# Design review: a minibinder against calmodulin-like protein 5

Target, calmodulin-like protein 5: MAEQLSEEQVAEFKMAFDSVDKNRDGVVNMEELGAVMRALDQAPSEAMLKEFISQMDTDGDSAINFQEFLVAMAKMKALGGKGHLREAFRAFDLDGNGRISVDELKQATAKLGVTLSLEELDVMIREADVDQDGQVDYEEFLHILAQK

Starting binder: SPVARRGRRKFREAVLPVLDEIQRMYLIGYYIMKYYLLERIAKGGKDAERAKRFLKELDEDKEEFLREMEKDKEMLRNP

Predicted complex (target, then binder):
Amino acid sequence: MAEQLSEEQVAEFKMAFDSVDKNRDGVVNMEELGAVMRALDQAPSEAMLKEFISQMDTDGDSAINFQEFLVAMAKMKALGGKGHLREAFRAFDLDGNGRISVDELKQATAKLGVTLSLEELDVMIREADVDQDGQVDYEEFLHILAQK
Amino acid sequence: SPVARRGRRKFREAVLPVLDEIQRMYLIGYYIMKYYLLERIAKGGKDAERAKRFLKELDEDKEEFLREMEKDKEMLRNP
């Protein structure tokens, strides 16, 4: 779970969001994000901007509202430049219980375009010395990823 | 076993795009904040020195984030 933001932090993030939301419609769209990135000497393609917006856009309208921005800022503060693989683990831990079931792993990888057979999953997990309940905790997740 | 090795390779292939998503989310926050801070600096006044310090920290954190992210991605590509 992301760390809580203070009222002072939320107020500053609101000012930052508003500085980009030039037309004051309550969202940041691809054009506004593109303008920001170009002002910072980045040369984003349309495809890159679409990827950025889709990452935060939970309702599919191709724009970022303030609540979505706050969620991103809270995650950025919690990560602190480290913990990327732990955040990736959380993306696979669909029910948030600190363990990934075989079914969750199969579903999550399939959504990412990667198909593991049941045999591949079973043998991979067994070699990682997982308890025989078929669940993977974070340390086992790291162990699986680091093995050749 | 060859089956487990194939499974691990496929798993690493699935984790890489998740790291890309995490990086994109971080960079959106970084770009918006940097833009805002540069505007505060350009306006001058009492707040400009605080904004300069915040920007320096923001840039240092971004460099560390990207460095650590690349290390993780490289491990996934070449375990």
């Amino acid at each position: 779970m992301a760390e809580q933001l203070s009222e002072e932090q939320v107020a500053e993030f609101k000012m930052a969001f508003d500085s980009v939301d030039k037309n004051r419609d309550g969202v940041v769209n691809m054009e506004e994000l593109g303008a920001v990135m170009r002002a910072l000497d980045q040369a984003p393609s349309e495809a890159m901007l679409k990827e950025f917006i889709s990452q935060m856009d939970t309702d599919g309208d191709s724009a970022i509202n303030f609540q979505e921005f706050l969620v991103a800022m809270a995650k950025m503060k919690a990560l602190g430049g480290k913990g990327h693989l732990r955040e990736a683990f959380r993306a696979f831990d669909l029910d948030g219980n600190g363990r990934i079931s075989v079914d969750e792993l199969k579903q999550a990888t399939a959504k990412l375009g990667v198909t593991l057979s049941l045999e591949e999953l079973d043998v991979m997990i067994r070699e990682a010395d997982v308890d025989q309940d078929g669940q993977v905790d974070y340390e086992e997740f790291l162990h699986i990823l680091a093995q050749k | 076993s060859p089956v487990a090795r194939r499974g691990r390779r496929k798993f690493r292939e699935a984790v890489l795009p998740v790291l890309d998503e995490i990086q994109r989310m971080y960079l959106i926050g970084y770009y918006i904040m940097k833009y805002y801070l540069l505007e505060r600096i350009a306006k001058g006044g009492k707040d400009a020195e605080r904004a300069k310090r915040f920007l320096k920290e923001l840039d240092e954190d971004k460099e560390e984030f990207l460095r650590e992210m690349e290390k993780d991605k490289e491990m996934l590509r070449n375990p």

All structures and binding outcomes here were predicted by computation, not measured.

## 1. I22L+Y26F

Binder I22 lay against target E87 and A88, and binder Y26 against target M76. With I22L+Y26F in place, predicted binding stayed level, so the starting design remained the current lead. Leucine lost target A88, while phenylalanine kept target M76, suggesting that the tyrosine hydroxyl was dispensable.

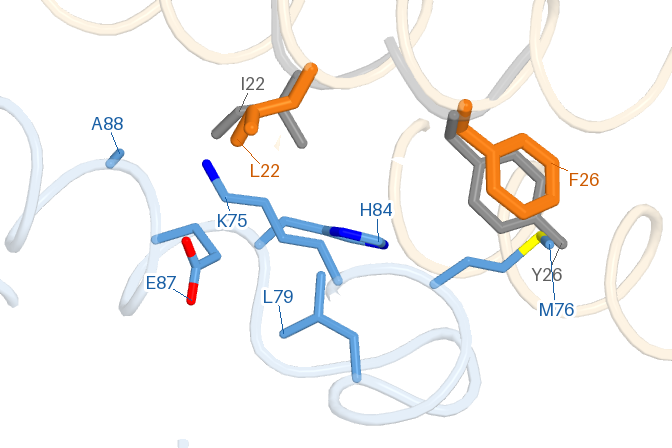
I22L+Y26F near target M76, E87 and A88, with old side chains gray, new ones orange and target residues blue. In every panel, a dashed line is a polar contact in that particular model; a bond that most other predictions lack is treated as absent in the text.

## 2. M33R+Y35W+Y36L

Binder M33 touched target F13, A16 and M73; binder Y35 met target V20, V36 and A39; binder Y36 hydrogen-bonded to target E12. Incorporating these edits was not expected to alter affinity. Arginine lay along target M73 and K77, tryptophan added target S19 and L40, and leucine lost the hydrogen bond. Gains may have offset losses.

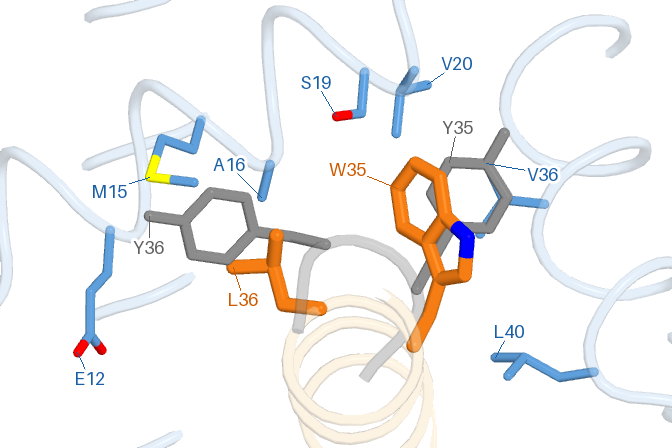
Y35W+Y36L near target E12, A16, V20 and L40.

## 3. A14S+F65Y

Binder A14 touched target T109 and V114, and binder F65 touched target G81 and H84. Calculations indicated that the pair was neutral toward complex formation. Both positions kept their partners, so the added hydroxyls apparently fitted without contributing much.

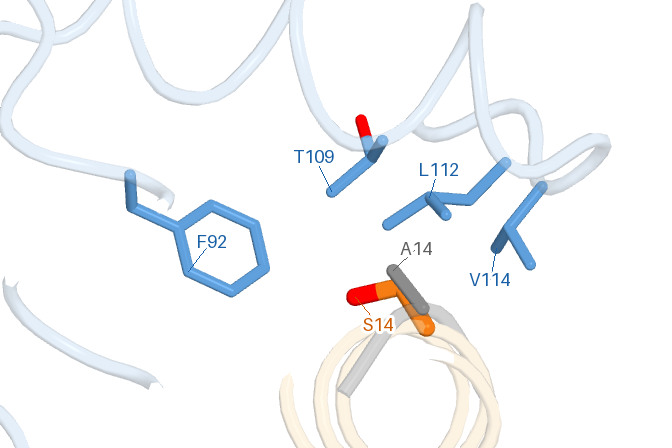
A14S near target T109 and V114.

## 4. M25T+F65L+P79Y

Binder M25 contacted target Q55, A72 and K75, while binder F65 and P79 met target H84 and K148, respectively. The variant was modelled as affinity-neutral. Threonine retained only target A72, leucine moved to target L79, and tyrosine to target A146. None of the original side chains seemed essential.

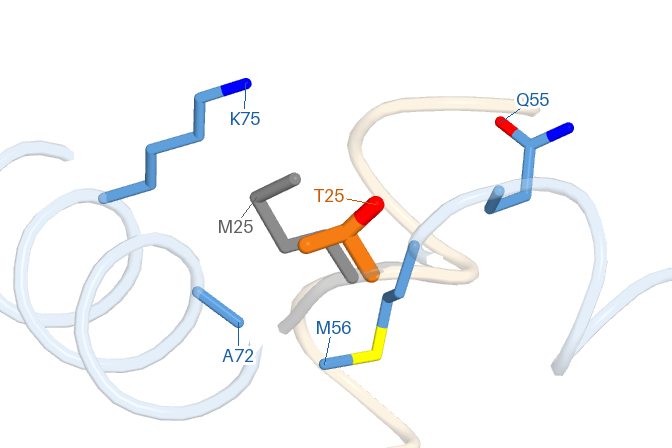
M25T near target Q55, A72 and K75.

## 5. G7L+F11V+E13W

Binder F11 filled a hydrophobic target pocket including F92, L105, M124 and F141; binder G7 and E13 only grazed the target. With these edits, predicted binding held steady. Valine scarcely reached the pocket walls and tryptophan found no lasting partner, but leucine met target L116, E120, V123 and M124, perhaps compensating for the lost ring.

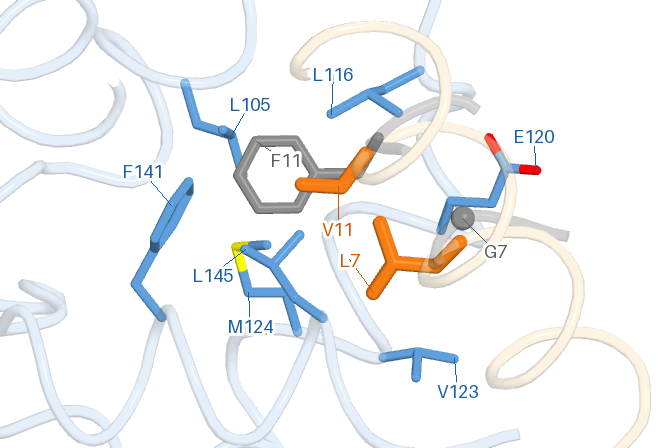
G7L+F11V near target L105, L116, M124 and F141.

## 6. V18M+L19I+P79W

Binder V18 sat against target A88, F92 and L112, binder L19 against target H84 and L85, and binder P79 against target K148. Incorporating the edits was predicted to reduce affinity. All three positions kept their partners, but binder A14, I22 and M75 lost some packing. The new shapes may have disturbed their neighbours, though no single edit could be blamed.

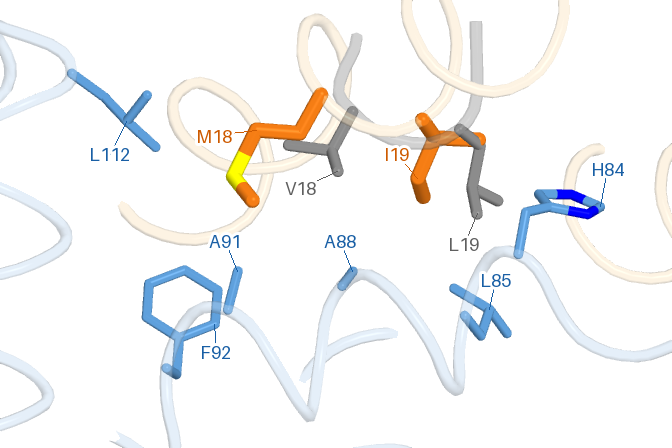
V18M+L19I near target H84, L85, F92 and L112.

## 7. R5L+L19F

Binder R5 brushed target K148, and binder L19 touched target H84 and L85. Calculations indicated that R5L+L19F favored complex formation, and it became the current lead. The ring additionally reached target A88, and binder I22 and Y26 gained target L79. Since binder L5 remained peripheral, fuller hydrophobic packing around the ring seemed the likelier cause, although neither edit was tested alone.

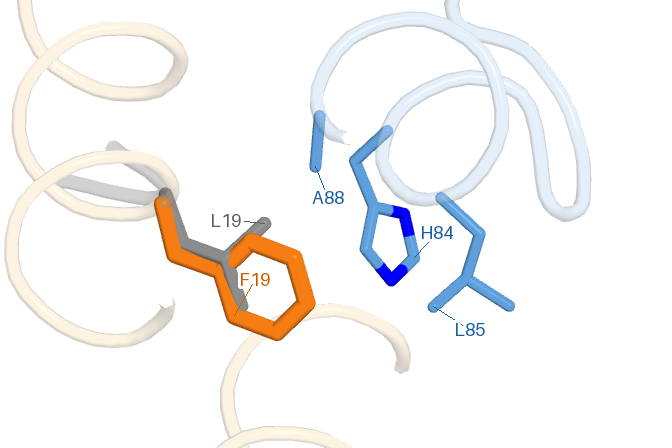
L19F near target H84, L85 and A88.

## 8. L5W+R8D+M69N

Binder R8 formed a salt bridge with target E127 and a hydrogen bond to the target K148 backbone. Binder L5 skimmed that lysine, and binder M69 touched target H84. The variant was predicted to be strongly affinity-reducing. Aspartate disengaged, asparagine kept only faint contact, and tryptophan took over the arginine's site by target M124, E127 and I144. Reversing a charge beside this acidic patch probably contributed.

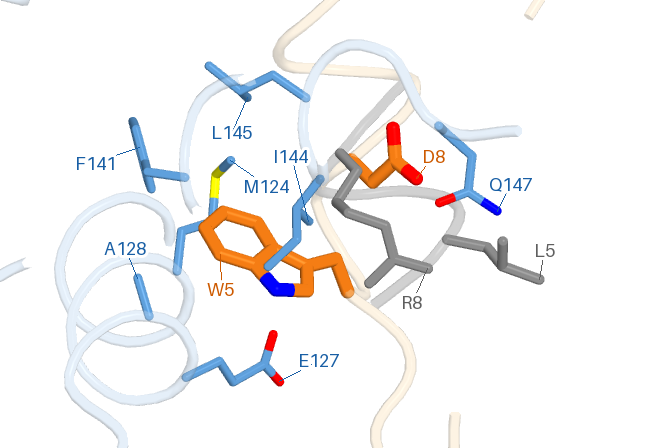
L5W+R8D near target M124, E127 and I144.

## 9. I22L+Y26F with R5L+L19F

In the current lead, binder I22 and Y26 both touched target L79 as well as their earlier partners. With I22L+Y26F in place, computed binding again stayed level. Leucine lost target A88, and phenylalanine retained target M76 and L79, suggesting that similarly sized hydrophobic groups sufficed.

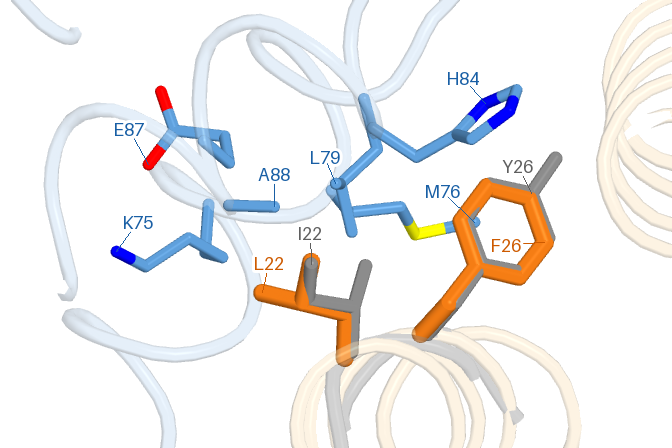
I22L+Y26F near target M76, L79, H84 and A88.

## 10. R12K+I22V+D72E

Binder R12 hydrogen-bonded to the target Q147 backbone, binder I22 reached target A88, and binder D72 made polar contacts with target K82 and H84. Incorporating these conservative edits lowered predicted affinity. Lysine preserved its contacts, but valine lost target A88 and glutamate lost the hydrogen bond to target H84. I22L had shed the same alanine contact harmlessly, so the missing hydrogen bond or valine's smaller bulk seemed likelier causes.

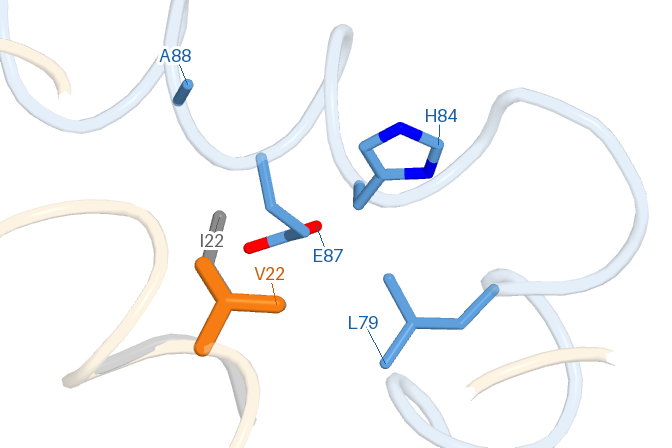
I22V near target L79, H84, E87 and A88.

## 11. A4K+M69L

Binder A4 touched target V123 and E127, and binder M69 touched target H84. Calculations indicated that the pair was neutral toward complex formation. Leucine kept its partner and lysine added a salt bridge to target E127. That gain may have been cancelled as binder S1 lost its hydrogen bond and binder R8 some packing.

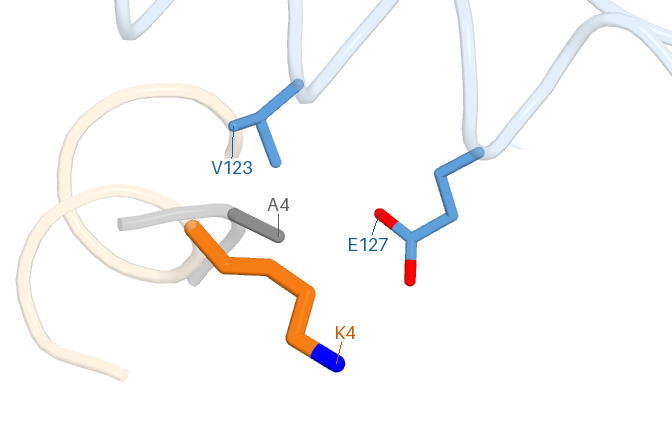
A4K near target V123 and E127.

## 12. E21Y+R24L

Binder E21 touched target Q55, while binder R24 lay along target F52 and Q55 and formed a salt bridge with target E51. The variant was modelled as affinity-reducing. Tyrosine kept target Q55, and leucine met target M48 and F52. In this pose, hydrophobic contact apparently could not replace the charge pair.

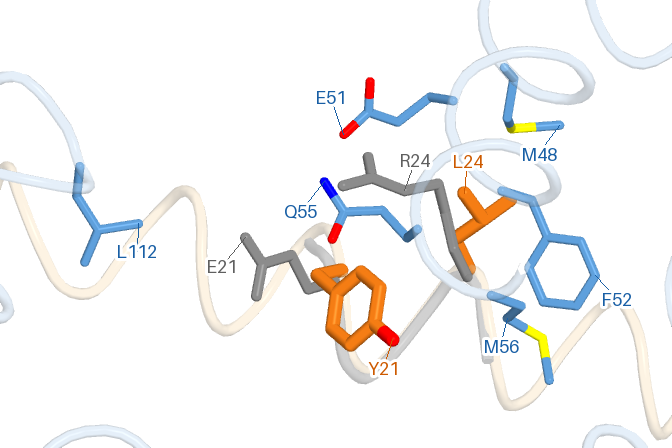
E21Y+R24L near target M48, E51, F52 and Q55.

## 13. I28D+G29N+F54V

Binder I28 rested on target F52 and M56, binder G29 grazed target F69, M73 and M76, and binder F54 touched target E12. With these edits, predicted binding rose, and the variant became the current lead. The binder repositioned: asparagine met target A72 and K75, while aspartate and valine had no stable partners. The new placement may have helped, but the contacts did not clearly explain the gain.

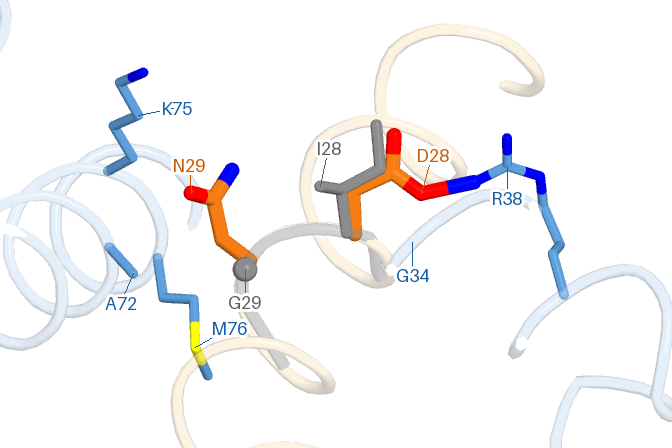
I28D+G29N near target A72, K75 and M76, with the old binder overlaid on the new pose.

## 14. R24Q+I32L

Binder R24 now had no steady partner, and binder I32 touched target A72. Incorporating R24Q+I32L was not expected to alter affinity. Glutamine stayed unengaged, and leucine met target I64 as the pose moved. The arginine was probably expendable because its salt bridge was already absent.

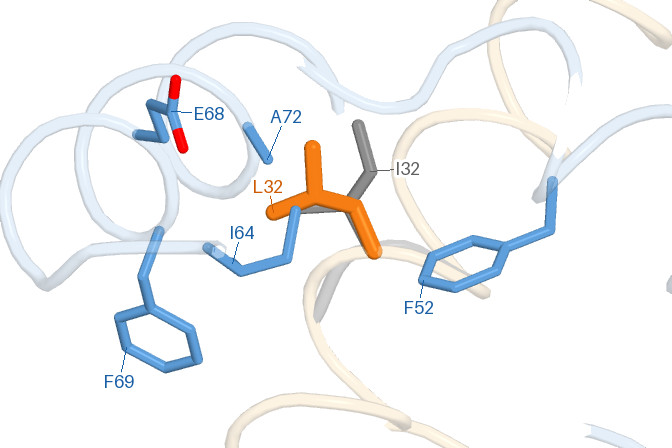
I32L near target I64 and A72, with the old binder overlaid on the new pose.

## 15. F19L+R40Q

Binder F19 contacted target L85 and A88, while binder R40 was unengaged. Calculations indicated that the pair was neutral toward complex formation. Leucine only brushed target H84 and A88, and glutamine found no partner. The ring may have mattered less in this pose, or binder D72's new contact with target L85 compensated.

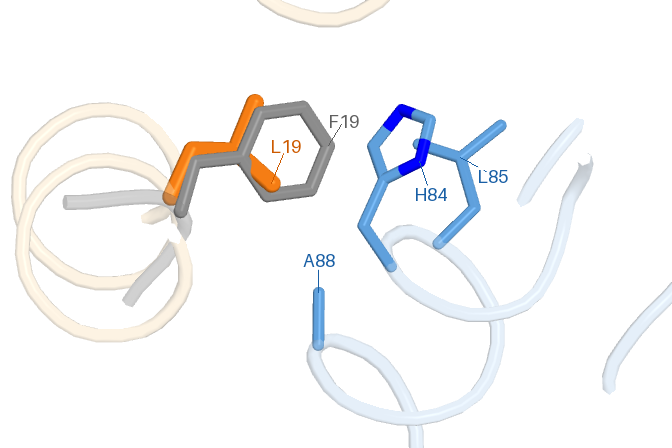
F19L near target H84, L85 and A88.

## 16. R6E+A14L+Y31L

Binder R6 formed a salt bridge with target E120, binder A14 touched target T109, L112 and V114, and binder Y31 lacked a stable partner. The variant was predicted to be affinity-reducing. In a shifted pose, binder L14 added target F92 and A108, and binder L31 met target F52, but glutamate faced target E120. Charge repulsion, or crowding by binder L14, plausibly outweighed the added packing.

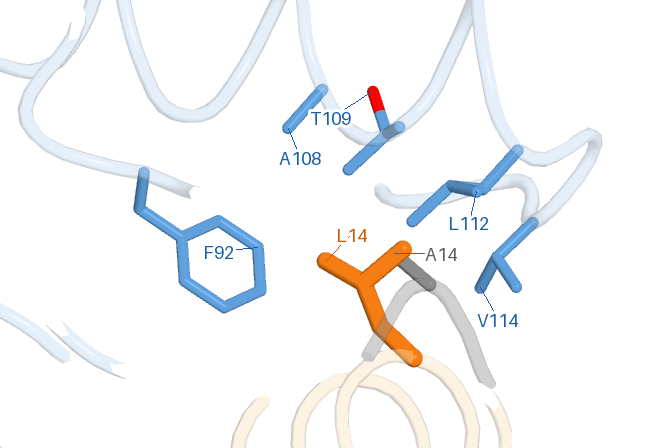
A14L near target F92, A108, T109 and L112.

## 17. V18M+D28S+Y35W

Binder V18 touched target A88, F92 and L112, while binder D28 and Y35 made no lasting contact. With these edits, predicted binding fell sharply. Methionine kept its partners, serine grazed target L33, and tryptophan reached target V20 and V36, but the pose moved and binder F19, N29 and I32 lost contacts. Both variants containing V18M lost ground, suggesting a poor fit for the longer chain, though it was never isolated.

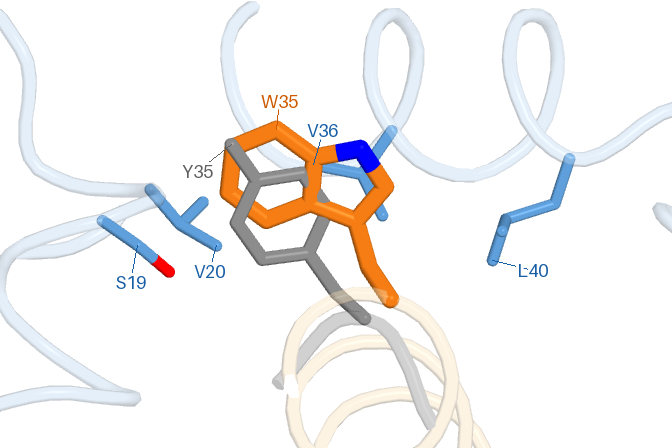
Y35W near target V20 and V36, with the old binder overlaid on the new pose.

## 18. F11L+N29D+Y36M

Binder F11 occupied its hydrophobic pocket, binder N29 touched target A72 and K75, and binder Y36 touched target F17 and F69. Incorporating the edits left predicted affinity about unchanged. As the binder resettled, leucine retained most pocket contacts, aspartate hydrogen-bonded to target Q55, and methionine added target A16 and V20. The pocket apparently accepted an aliphatic side chain.

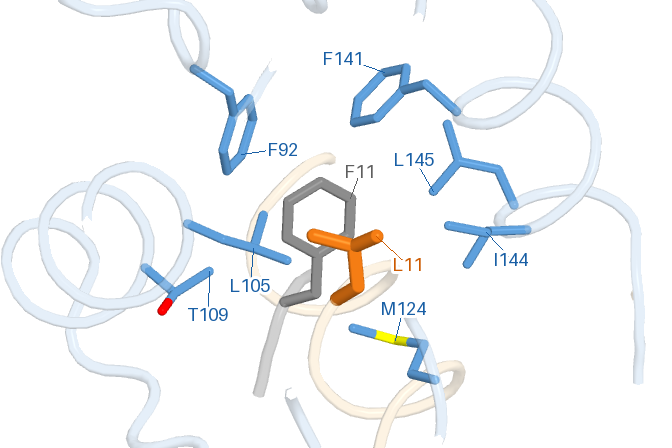
F11L near target F92, L105, M124 and F141.

## 19. M33Y+Y36M+R40Q

Binder M33 touched target F69, A72, M73 and M76, binder Y36 touched target F17 and F69, and binder R40 was unengaged. Calculations indicated that the edits favored complex formation, making this the current lead. In a new pose, tyrosine gained target F13 and A16, methionine added target A16, S19 and V20, and glutamine met target M15 and S19. Broader coverage of this largely hydrophobic surface probably helped. Y36M and R40Q had appeared in neutral variants, pointing to M33Y or the combination.

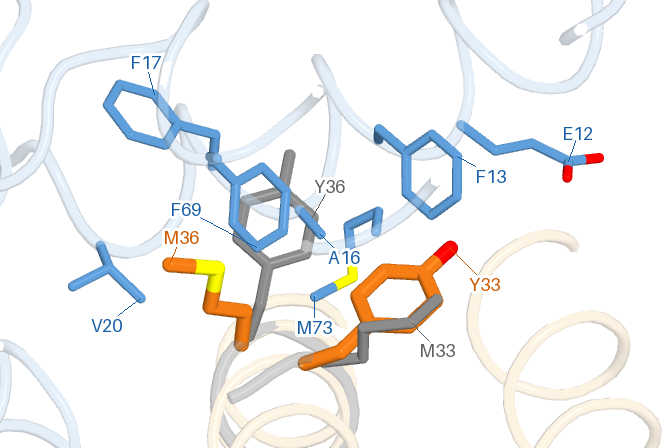
M33Y+Y36M near target F13, A16, F17 and F69, with the old binder overlaid on the new pose.

## What the predictions favor

The best design carried R5L+L19F+I28D+G29N+M33Y+Y36M+R40Q+F54V and was predicted to bind far better than the start.

Final binder: SPVALRGRRKFREAVLPVFDEIQRMYLDNYYIYKYMLLEQIAKGGKDAERAKRVLKELDEDKEEFLREMEKDKEMLRNP

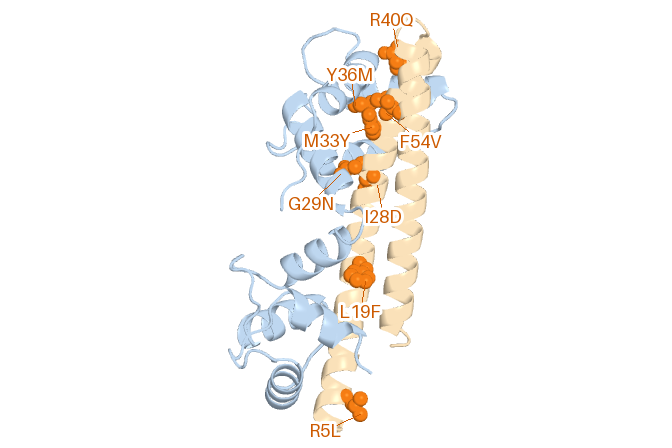
The final complex, with the target pale blue, the binder pale orange and side chains that differ from the start as orange spheres.

The predictions favored a long helix engaging both halves of the target. Near its start, basic binder residues R6, R8 and K10 complemented target E120 and E127. Hydrophobic residues followed: binder F11 in the pocket around target L105 and F141, with leucine tolerated; compact binder A14 and V18; and larger binder F19, I22 and Y26 along the target stretch from M76 to A88.

Farther along, the preferred combination placed aromatic binder Y33 and flexible M36 against target F13, A16, F17 and F69, with polar binder N29 and Q40 on either side. This region changed pose readily, so its individual contacts were less certain guides. On the second helix, binder D72 hydrogen-bonded to target H84.

The warnings all came from combined edits. The predictions argued against acidic residues at binder positions 6 and 8, methionine at binder position 18, hydrophobic replacements for binder E21 and R24 together, and shortening binder I22 while lengthening D72.